The target was a bacterial pentapeptide repeat-containing protein, possibly a single domain of the full chain.

Target sequence: MVPYGRNLSTNCSGIELIEEDLSYTNLEEFDLSKANLQKTDLSYANLRGADLSEASLQGANLRGADLTGAYLNRTNLQGADLDGAALEYVDLSTSIYNEETIWTKGFSPNDDTGLEESFGNILD

Its binding site lay in loops that mixed acidic and small polar side chains with exposed tyrosines. The binder was an antibody Fv with a heavy chain (HC) and a light chain (LC).

Starting sequences: VH: EVQLVQSGAEVKKPGESLKISCKGSGYTFTRGYIGWVRQMPGKGLEWMGIIATASSSTRYSPSFQGQVTISADKSISTAYLQWSSLKASDTAMYYCAREGQGSLHMQFWGQGTLVTVSS VL: DIQMTQSPSSLSASVGDRVTITCRASQSIRFNLNWYQQKPGKAPKLLIYAADELASGVPSRFSGSGSGTDFTLTISSLQPEDFATYYCQQTRGTSHTFGQGTKVEVK

Backbone model:
Amino acid sequence: MVPYGRNLSTNCSGIELIEEDLSYTNLEEFDLSKANLQKTDLSYANLRGADLSEASLQGANLRGADLTGAYLNRTNLQGADLDGAALEYVDLSTSIYNEETIWTKGFSPNDDTGLEESFGNILD
Amino acid sequence: EVQLVQSGAEVKKPGESLKISCKGSGYTFTRGYIGWVRQMPGKGLEWMGIIATASSSTRYSPSFQGQVTISADKSISTAYLQWSSLKASDTAMYYCAREGQGSLHMQFWGQGTLVTVSS
Amino acid sequence: DIQMTQSPSSLSASVGDRVTITCRASQSIRFNLNWYQQKPGKAPKLLIYAADELASGVPSRFSGSGSGTDFTLTISSLQPEDFATYYCQQTRGTSHTFGQGTKVEVK
């Protein structure tokens, strides 16, 4: 579900959407910075180029979501499920994640060398 | 050790084609990206484009769209930058650089390939 | 396409000086800003990513700050090896534009 009543506005910064069903929605290039999306269902959502900087996606369902080029600076992804998500051209270098975060097969979020399978900040 | 080794210097004439290479080693080539950067003599860095080496998905600077082709051959861990018809204004140093999965910063750079185009 | 403007284009400094270089984006890039150092005849070297994160192996005298459109690279006490050209780069757009560079020269 896209934010109600905001047809021309993609600015949803700080919006509270905890546990909402946003599966299959088009959120392309939306400003969701600082949004609370904890446990939100974003499965198969179009999040291409969306700004999720400083948002909480803790425990969110992002299975099959298209996150190509999305902004994930300082985004909380702890416990999020990103299996099957498209993650090309994202920057996760300041994102927060843990052992419970599920990544798309073959993706390594902290991959400065290309050799290591990494579960983010497990050893921090 | 991550290494990017570029093909050697080239001296070409206007109208000739050219394909220069960037071979990655010491890491899984299909994890991440190879970007290309031009530096004309005495000038700054210009971002040309990037390739996701697993999918061959490319992005180009508008200034270079249609002027060059970026490609990769993952069977030999090599990215390419290619011109179909060189101009004298293509005289420059060309760098490749690797960006890792989940990052968009160029941490590992090739040594550069000097391309000289003159009549 | 997001334009990046660095200031100054050059500066002269002495060892021990505090050096500040600024970079301005034509539109907000939030934190998607990198800094590189380049010495003559060498490939660039990453210094700072995500506006303020120090890259591995980079001395702590380098720091970055800013968000949105205005960014600063600071060298707290310039060393002889720091005379070089510095570039910012944004990675928010689909084109990852560099600034034009700032040359730091011996005074």
């Amino acid at each position: 579900m896209v934010p109600y009543g905001r047809n021309l506005s993609t600015n949803c910064s700080g919006i509270e959407l905890i546990e909402e069903d946003l599966s299959y929605t088009n959120l392309e290039e939306f400003d969701l910075s600082k949004a609370n999306l904890q446990k939100t269902d974003l499965s198969y959502a179009n999040l291409r180029g969306a700004d999720l900087s400083e948002a909480s996606l803790q425990g969110a369902n992002l299975r099959g979501a298209d996150l190509t080029g999305a902004y994930l600076n300082r985004t909380n992804l702890q416990g999020a499920d990103l299996d099957g998500a498209a993650l090309e051209y994202v920057d996760l270098s300041t994102s927060i994640y843990n052992e419970e975060t599920i990544w798309t097969k073959g993706f390594s979020p902290n991959d400065d060398t290309g050799l290591e399978e990494s579960f983010g900040n497990i050893l921090d | 050790e991550v290494q990017l080794v570029q093909s050697g210097a080239e001296v070409k004439k206007p109208g000739e084609s050219l394909k220069i290479s960037c071979k990655g080693s010491g890491y899984t080539f299909t994890r991440g990206y190879i970007g290309w950067v031009r530096q004309m003599p005495g000038k700054g860095l210009e971002w040309m484009g990037i390739i996701a080496t697993a999918s061959s998905s490319t992005r180009y600077s508008p200034s270079f769209q249609g002027q060059v082709t970026i490609s990769a051959d993952k069977s030999i861990s090599t990215a390419y930058l290619q011109w179909s018809s060189l101009k004298a204004s293509d005289t420059a140093m060309y760098y490749c650089a690797r960006e890792g999965q989940g990052s968009l910063h160029m941490q590992f750079w090739g040594q550069g390939t000097l391309v000289t185009v003159s009549s | 396409d997001i334009q990046m403007t660095q200031s100054p284009s050059s500066l002269s400094a002495s060892v021990g000086d505090r050096v500040t270089i600024t970079c301005r984006a034509s539109q907000s890039i939030r934190f998607n800003l990198n800094w590189y150092q380049q010495k003559p005849g060498k490939a660039p070297k990453l210094l700072i990513y995500a506006a303020d994160e120090l890259a591995s192996g980079v001395p702590s005298r380098f720091s970055g700050s800013g968000s949105g459109t205005d960014f600063t690279l600071t060298i707290s006490s310039l060393q002889p090896e720091d005379f070089a050209t510095y570039y910012c780069q944004q990675t928010r757009g689909t084109s990852h534009t560099f600034g034009q560079g700032t040359k730091v020269e011996v005074k």

Numbering runs sequentially along each chain, and residues without an HC or LC label belong to the target. All structures and effects on binding were computed from predicted interfaces, and none was measured.

Round 1 combined HC S57→K with LC N32→S. The variant's predicted affinity fell sharply below that of the starting design, which remained the running best. The backbone of HC S57, in CDR-H2, had hydrogen-bonded to Y89, and LC N32, in CDR-L1, to N73. The variant could not be placed reliably, so its contacts were unknown, but the shorter serine may have fallen short of N73.

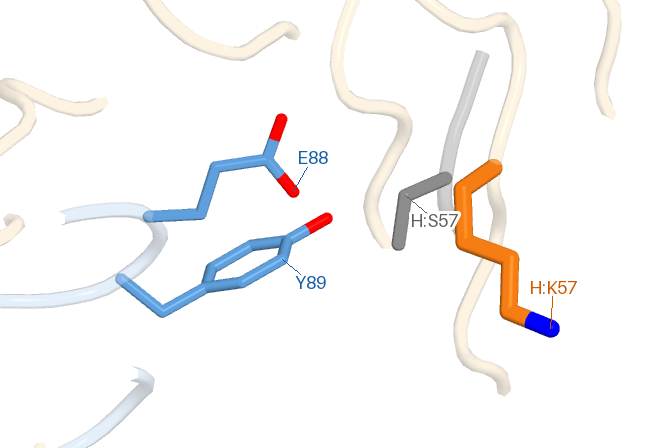
HC S57→K near E88 and Y89, overlaid on the earlier pose, with the old side chain gray, the new one orange and target residues blue. These views use one predicted model apiece and draw its polar contacts as dashes; the text goes by what most predictions agree on, which may be fewer bonds.

Bearing HC S55→V and HC R59→W in round 2, the binder was predicted to bind far less strongly, and the pair was dropped. In CDR-H2, HC S55 had hydrogen-bonded to E88, while HC R59 lay against Y89. No dependable complex emerged. Valine lacks serine's hydroxyl, and rigid tryptophan may have fitted poorly where flexible arginine had rested.

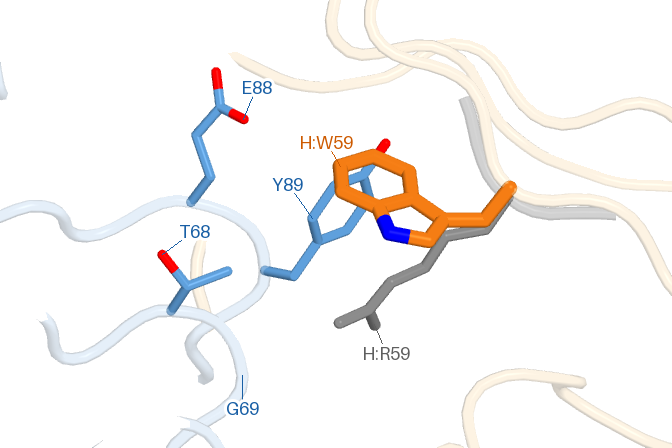
HC R59→W near E88 and Y89, overlaid on the earlier pose.

In round 3 of the computational screen, HC I50→W with LC D52→F was predicted to weaken binding greatly and was discarded. HC I50 had touched Y89, and LC D52, in CDR-L2, had formed a salt bridge with R74. The new binding mode was uncertain, though added bulk and the lost charge were both plausible causes.

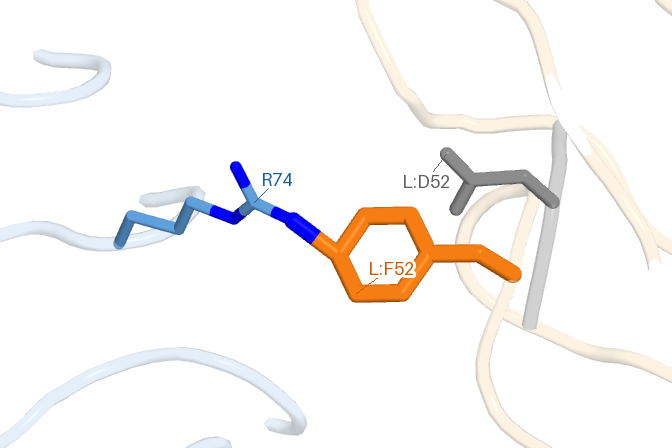
LC D52→F beside R74.

Round 4 paired LC D52→W with LC E53→D. Predicted affinity dropped steeply, leaving the running best unchanged. The first mutation removed the acidic partner of R74, and the second shortened a side chain that had only grazed T94. With no trustworthy structure to inspect, the shared failure of rounds 3 and 4 merely suggested that large aromatics suited LC position 52 poorly.

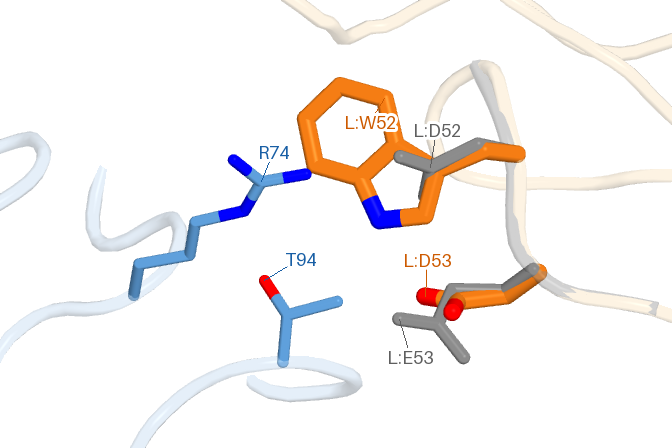
LC D52→W and LC E53→D near R74 and T94, overlaid on the earlier pose.

With HC T28→D and HC F108→I in round 5, the binder was expected to bind much more weakly, so neither was kept. HC T28, in CDR-H1, had hydrogen-bonded to the G114 backbone, and HC F108, in CDR-H3, had brushed D112. The variant's position was unresolved. An extra negative charge may have been unwelcome near this acidic stretch.

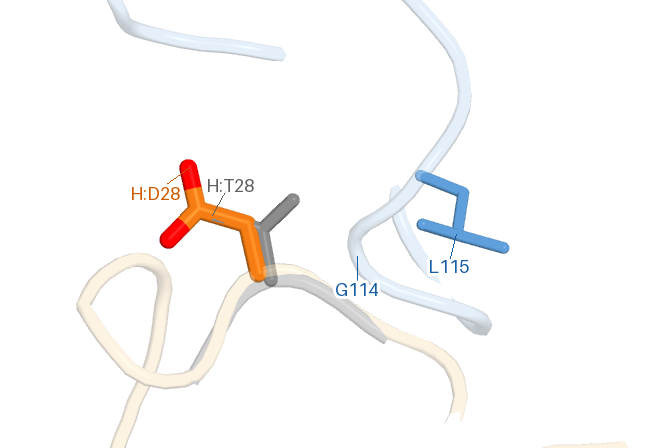
HC T28→D near G114 and L115, overlaid on the earlier pose.

Round 6 screened LC N32→V with LC A50→Y, which was predicted to weaken binding severely and was set aside. Valine could not reproduce the side-chain hydrogen bond to N73. LC A50 had made glancing contact with S93 and T94, where tyrosine may have lacked room, although no reliable pose was available to show this.

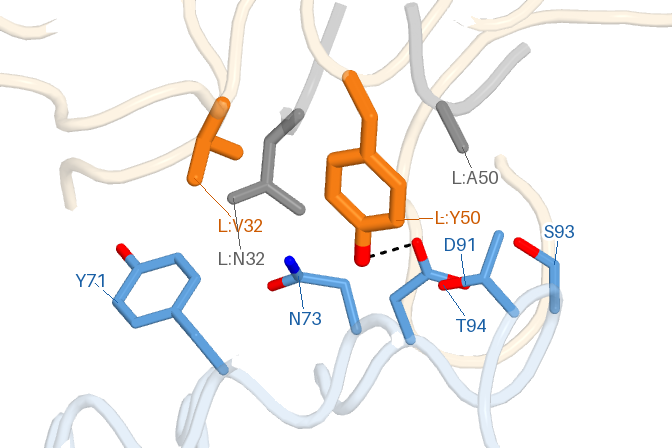
LC A50→Y and LC N32→V near N73, S93 and T94.

Round 7 introduced LC N32→D and LC R92→Y. Computed affinity decreased greatly, and the starting design stood. LC R92, in CDR-L3, had formed a salt bridge with D51 while lying against Y71 and hydrogen-bonding to it through the backbone. Tyrosine gave up that charge, and aspartate lacked asparagine's donor group. Either loss could explain the failure to find a convincing complex.

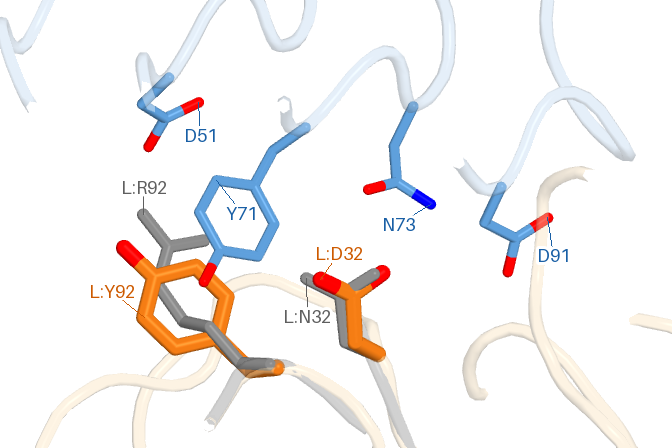
LC R92→Y and LC N32→D near D51, Y71 and N73, overlaid on the earlier pose.

Carrying LC F31→V and LC N32→G in round 8, the binder was predicted to bind far less tightly, and both were rejected. The mutations removed the ring that had rested on R74 and the amide that had engaged N73, and the pose was again uncertain. Serine, valine, aspartate and glycine had now all fared badly at LC position 32, implicating the asparagine, though always alongside another mutation.

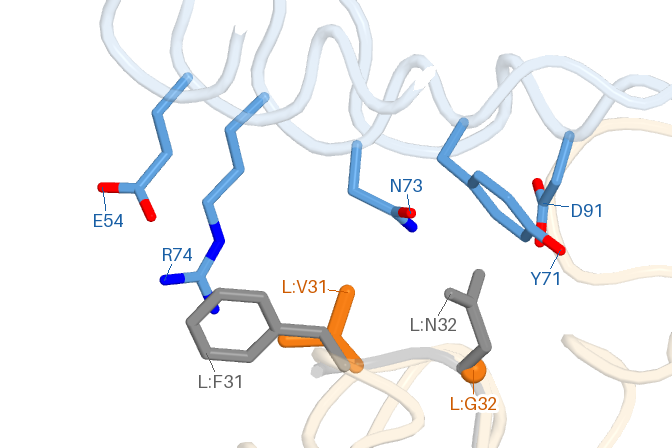
LC F31→V and LC N32→G near N73 and R74, overlaid on the earlier pose.

In round 9, HC G102→A with LC R30→F was predicted to strengthen binding, and the variant became the running best. In CDR-H3, HC G102 had made backbone hydrogen bonds with L92 and S93. Alanine kept the bond to L92 and added packing against L92 and P109, plausibly filling a small nonpolar space. LC F30 exchanged the D51 salt bridge for contact with S53 and N73. The gain came despite losing the bridge from LC D52 to R74 and the hydrogen bond from HC R98 to the D111 backbone.

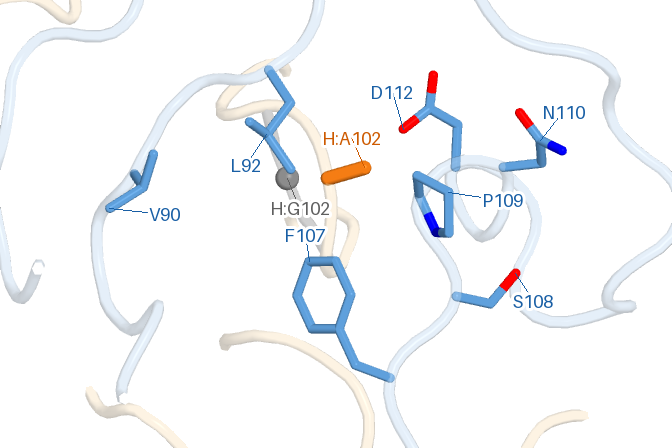
HC G102→A near L92, F107 and P109.

Round 10 brought HC G26→L and HC Y33→S into CDR-H1. Predicted affinity was roughly maintained, and the running best stayed as it was. HC G26 had grazed L115, whereas leucine found no lasting partner. HC Y33 had lain against Y89 and hydrogen-bonded to its backbone, but serine scarcely reached it. New contact between HC A52 and E88 may have compensated, and the tyrosine appeared dispensable in this setting.

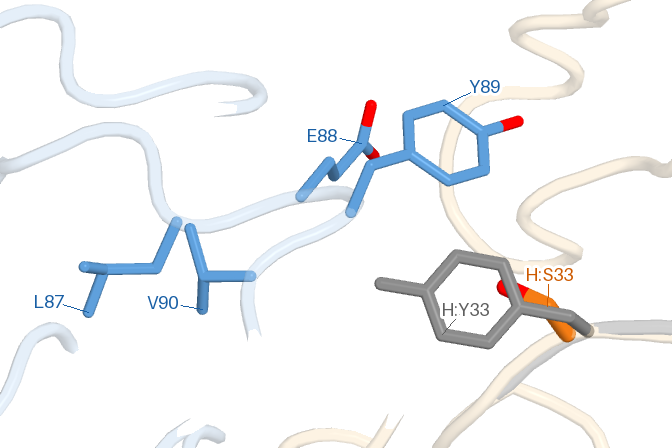
HC Y33→S near E88 and Y89.

Bearing LC E53→K and LC T91→I in round 11, the binder was predicted to bind more strongly and became the running best. LC E53 had no stable contact in the preceding design, and lysine just reached S93. In CDR-L3, isoleucine pressed against D91, which threonine had only brushed. HC A102 also gained contact with F107, and HC L104 a backbone hydrogen bond to D91. Closer packing or a more favorable charge against this acidic target could have been responsible.

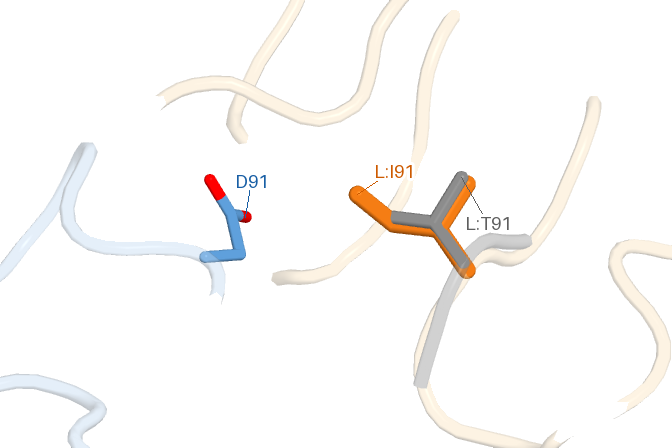
LC T91→I beside D91.

Screened in round 12, HC L104→V with LC F30→L was predicted to weaken binding drastically and was not retained. HC L104, in CDR-H3, had spanned Y89, V90 and D91, and LC F30 had contacted S53 and N73. No credible pose was obtained. Both replacements were smaller and may have left gaps.

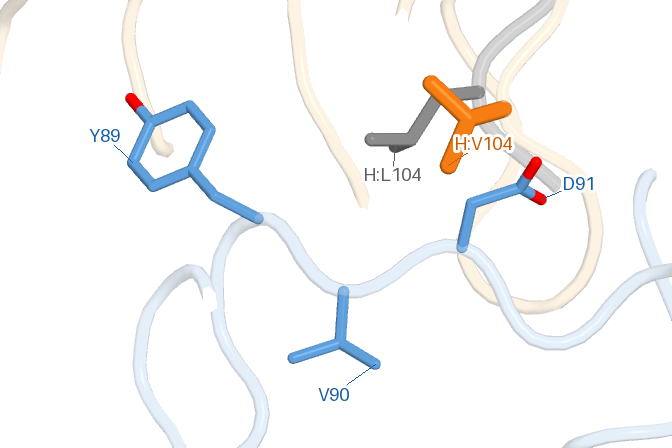
HC L104→V near Y89, V90 and D91, overlaid on the earlier pose.

Round 13 combined HC E99→G with LC F30→R, restoring the original arginine. Predicted affinity increased, giving a new running best. LC R30 left the phenylalanine's contacts with S53 and N73 and recovered its salt bridge with D51. LC D52 again paired with R74, and LC F31 reached E54. Against this, LC K53 came near the like-charged R74, and packing lapsed between HC A102 and F107, HC L104 and V90, and LC I91 and D91. Neither residue at HC position 99 held a steady target contact, so any contribution was presumably indirect, through charge or loop shape.

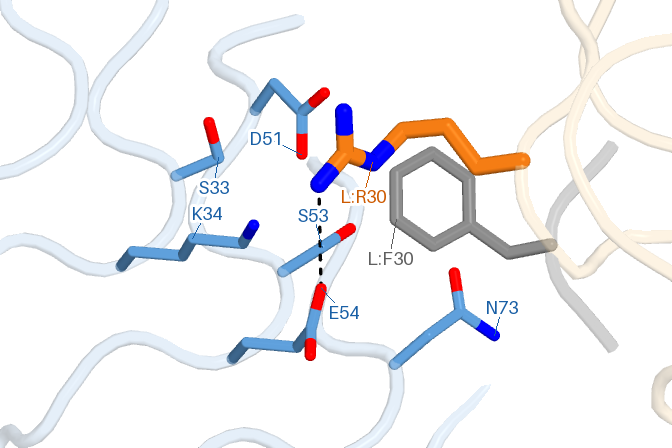
LC F30→R near D51, S53 and N73.

With HC A52→W and HC S103→K in round 14, the binder was expected to bind less strongly, and the running best was kept. Tryptophan contacted E88 and Y89 but lost the alanine's backbone hydrogen bond to Y89, and HC Y33 also lost hold of Y89. Lysine replaced the serine's faint contacts with a salt bridge to D112. HC Y27, HC T28 and HC S57 gained contacts too, yet these additions apparently did not offset the rearrangement around Y89.

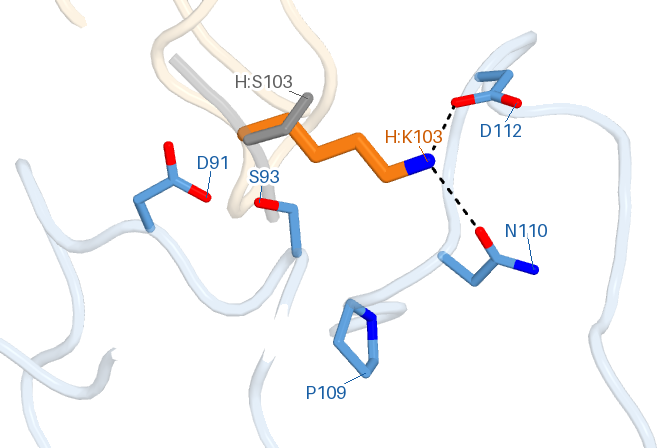
HC S103→K near D91, S93 and D112.

In round 15, HC Y33→N with HC L104→F was predicted to weaken binding greatly and was discarded. Asparagine lost the tyrosine's contacts with Y89. Phenylalanine covered Y89, V90 and D91 but lacked the leucine's backbone hydrogen bond to D91. HC A102 regained F107, while HC Q101 lost a hydrogen bond to the G106 backbone, LC F31 left E54, and LC K53 left T94. Because serine had been tolerated at HC position 33, the bulkier HC F104 was the likelier cause, although it was not tested alone.

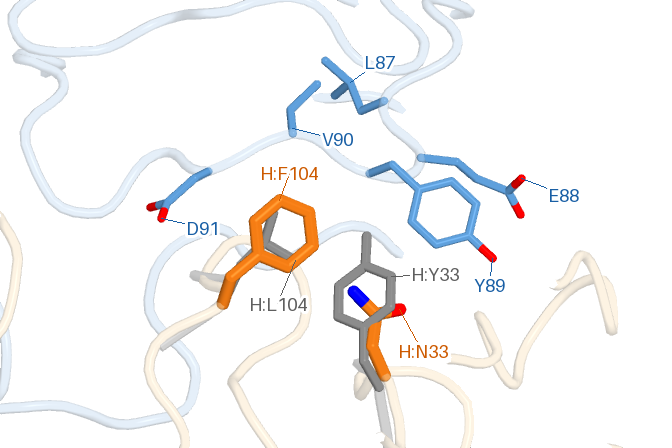
HC L104→F and HC Y33→N near Y89, V90 and D91.

The best design overall came from round 13. It carried HC E99→G, HC G102→A, LC E53→K and LC T91→I, and was predicted to bind far better than the start, with a confidently modelled interface.

Final sequences: VH: EVQLVQSGAEVKKPGESLKISCKGSGYTFTRGYIGWVRQMPGKGLEWMGIIATASSSTRYSPSFQGQVTISADKSISTAYLQWSSLKASDTAMYYCARGGQASLHMQFWGQGTLVTVSS VL: DIQMTQSPSSLSASVGDRVTITCRASQSIRFNLNWYQQKPGKAPKLLIYAADKLASGVPSRFSGSGSGTDFTLTISSLQPEDFATYYCQQIRGTSHTFGQGTKVEVK

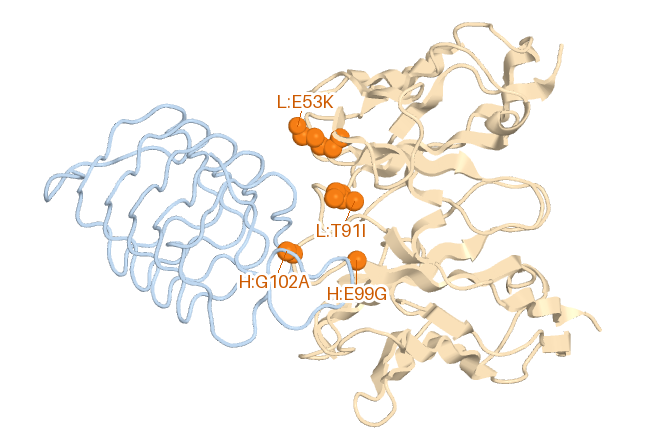
The whole final complex, with the target pale blue, the binder pale orange and side chains that differ from the start as orange spheres.

Since every round changed a pair of residues, preferences at single positions remained inferences. The predictions favored surrounding Y89 with the original CDR-H2 residues: HC I50 and HC R59 for packing, small HC A52 and HC S57 for backbone hydrogen bonds, and HC S55 for bonding to neighboring E88. In CDR-H3, they favored alanine at HC 102 against L92 and P109, and leucine at HC 104 against Y89 and D91.

On the light chain, they favored arginines at LC 30 and LC 92 facing D51, although phenylalanine also served at LC 30. Asparagine at LC 32 suited N73, while phenylalanine at LC 31 and aspartate at LC 52 suited R74. Isoleucine at LC 91 and the removal of acids at HC 99 and LC 53 accompanied predicted gains. The changes to avoid were large aromatics in CDR-H2 or at LC 50 and LC 52, a smaller or larger residue at HC 104, and replacement of LC N32.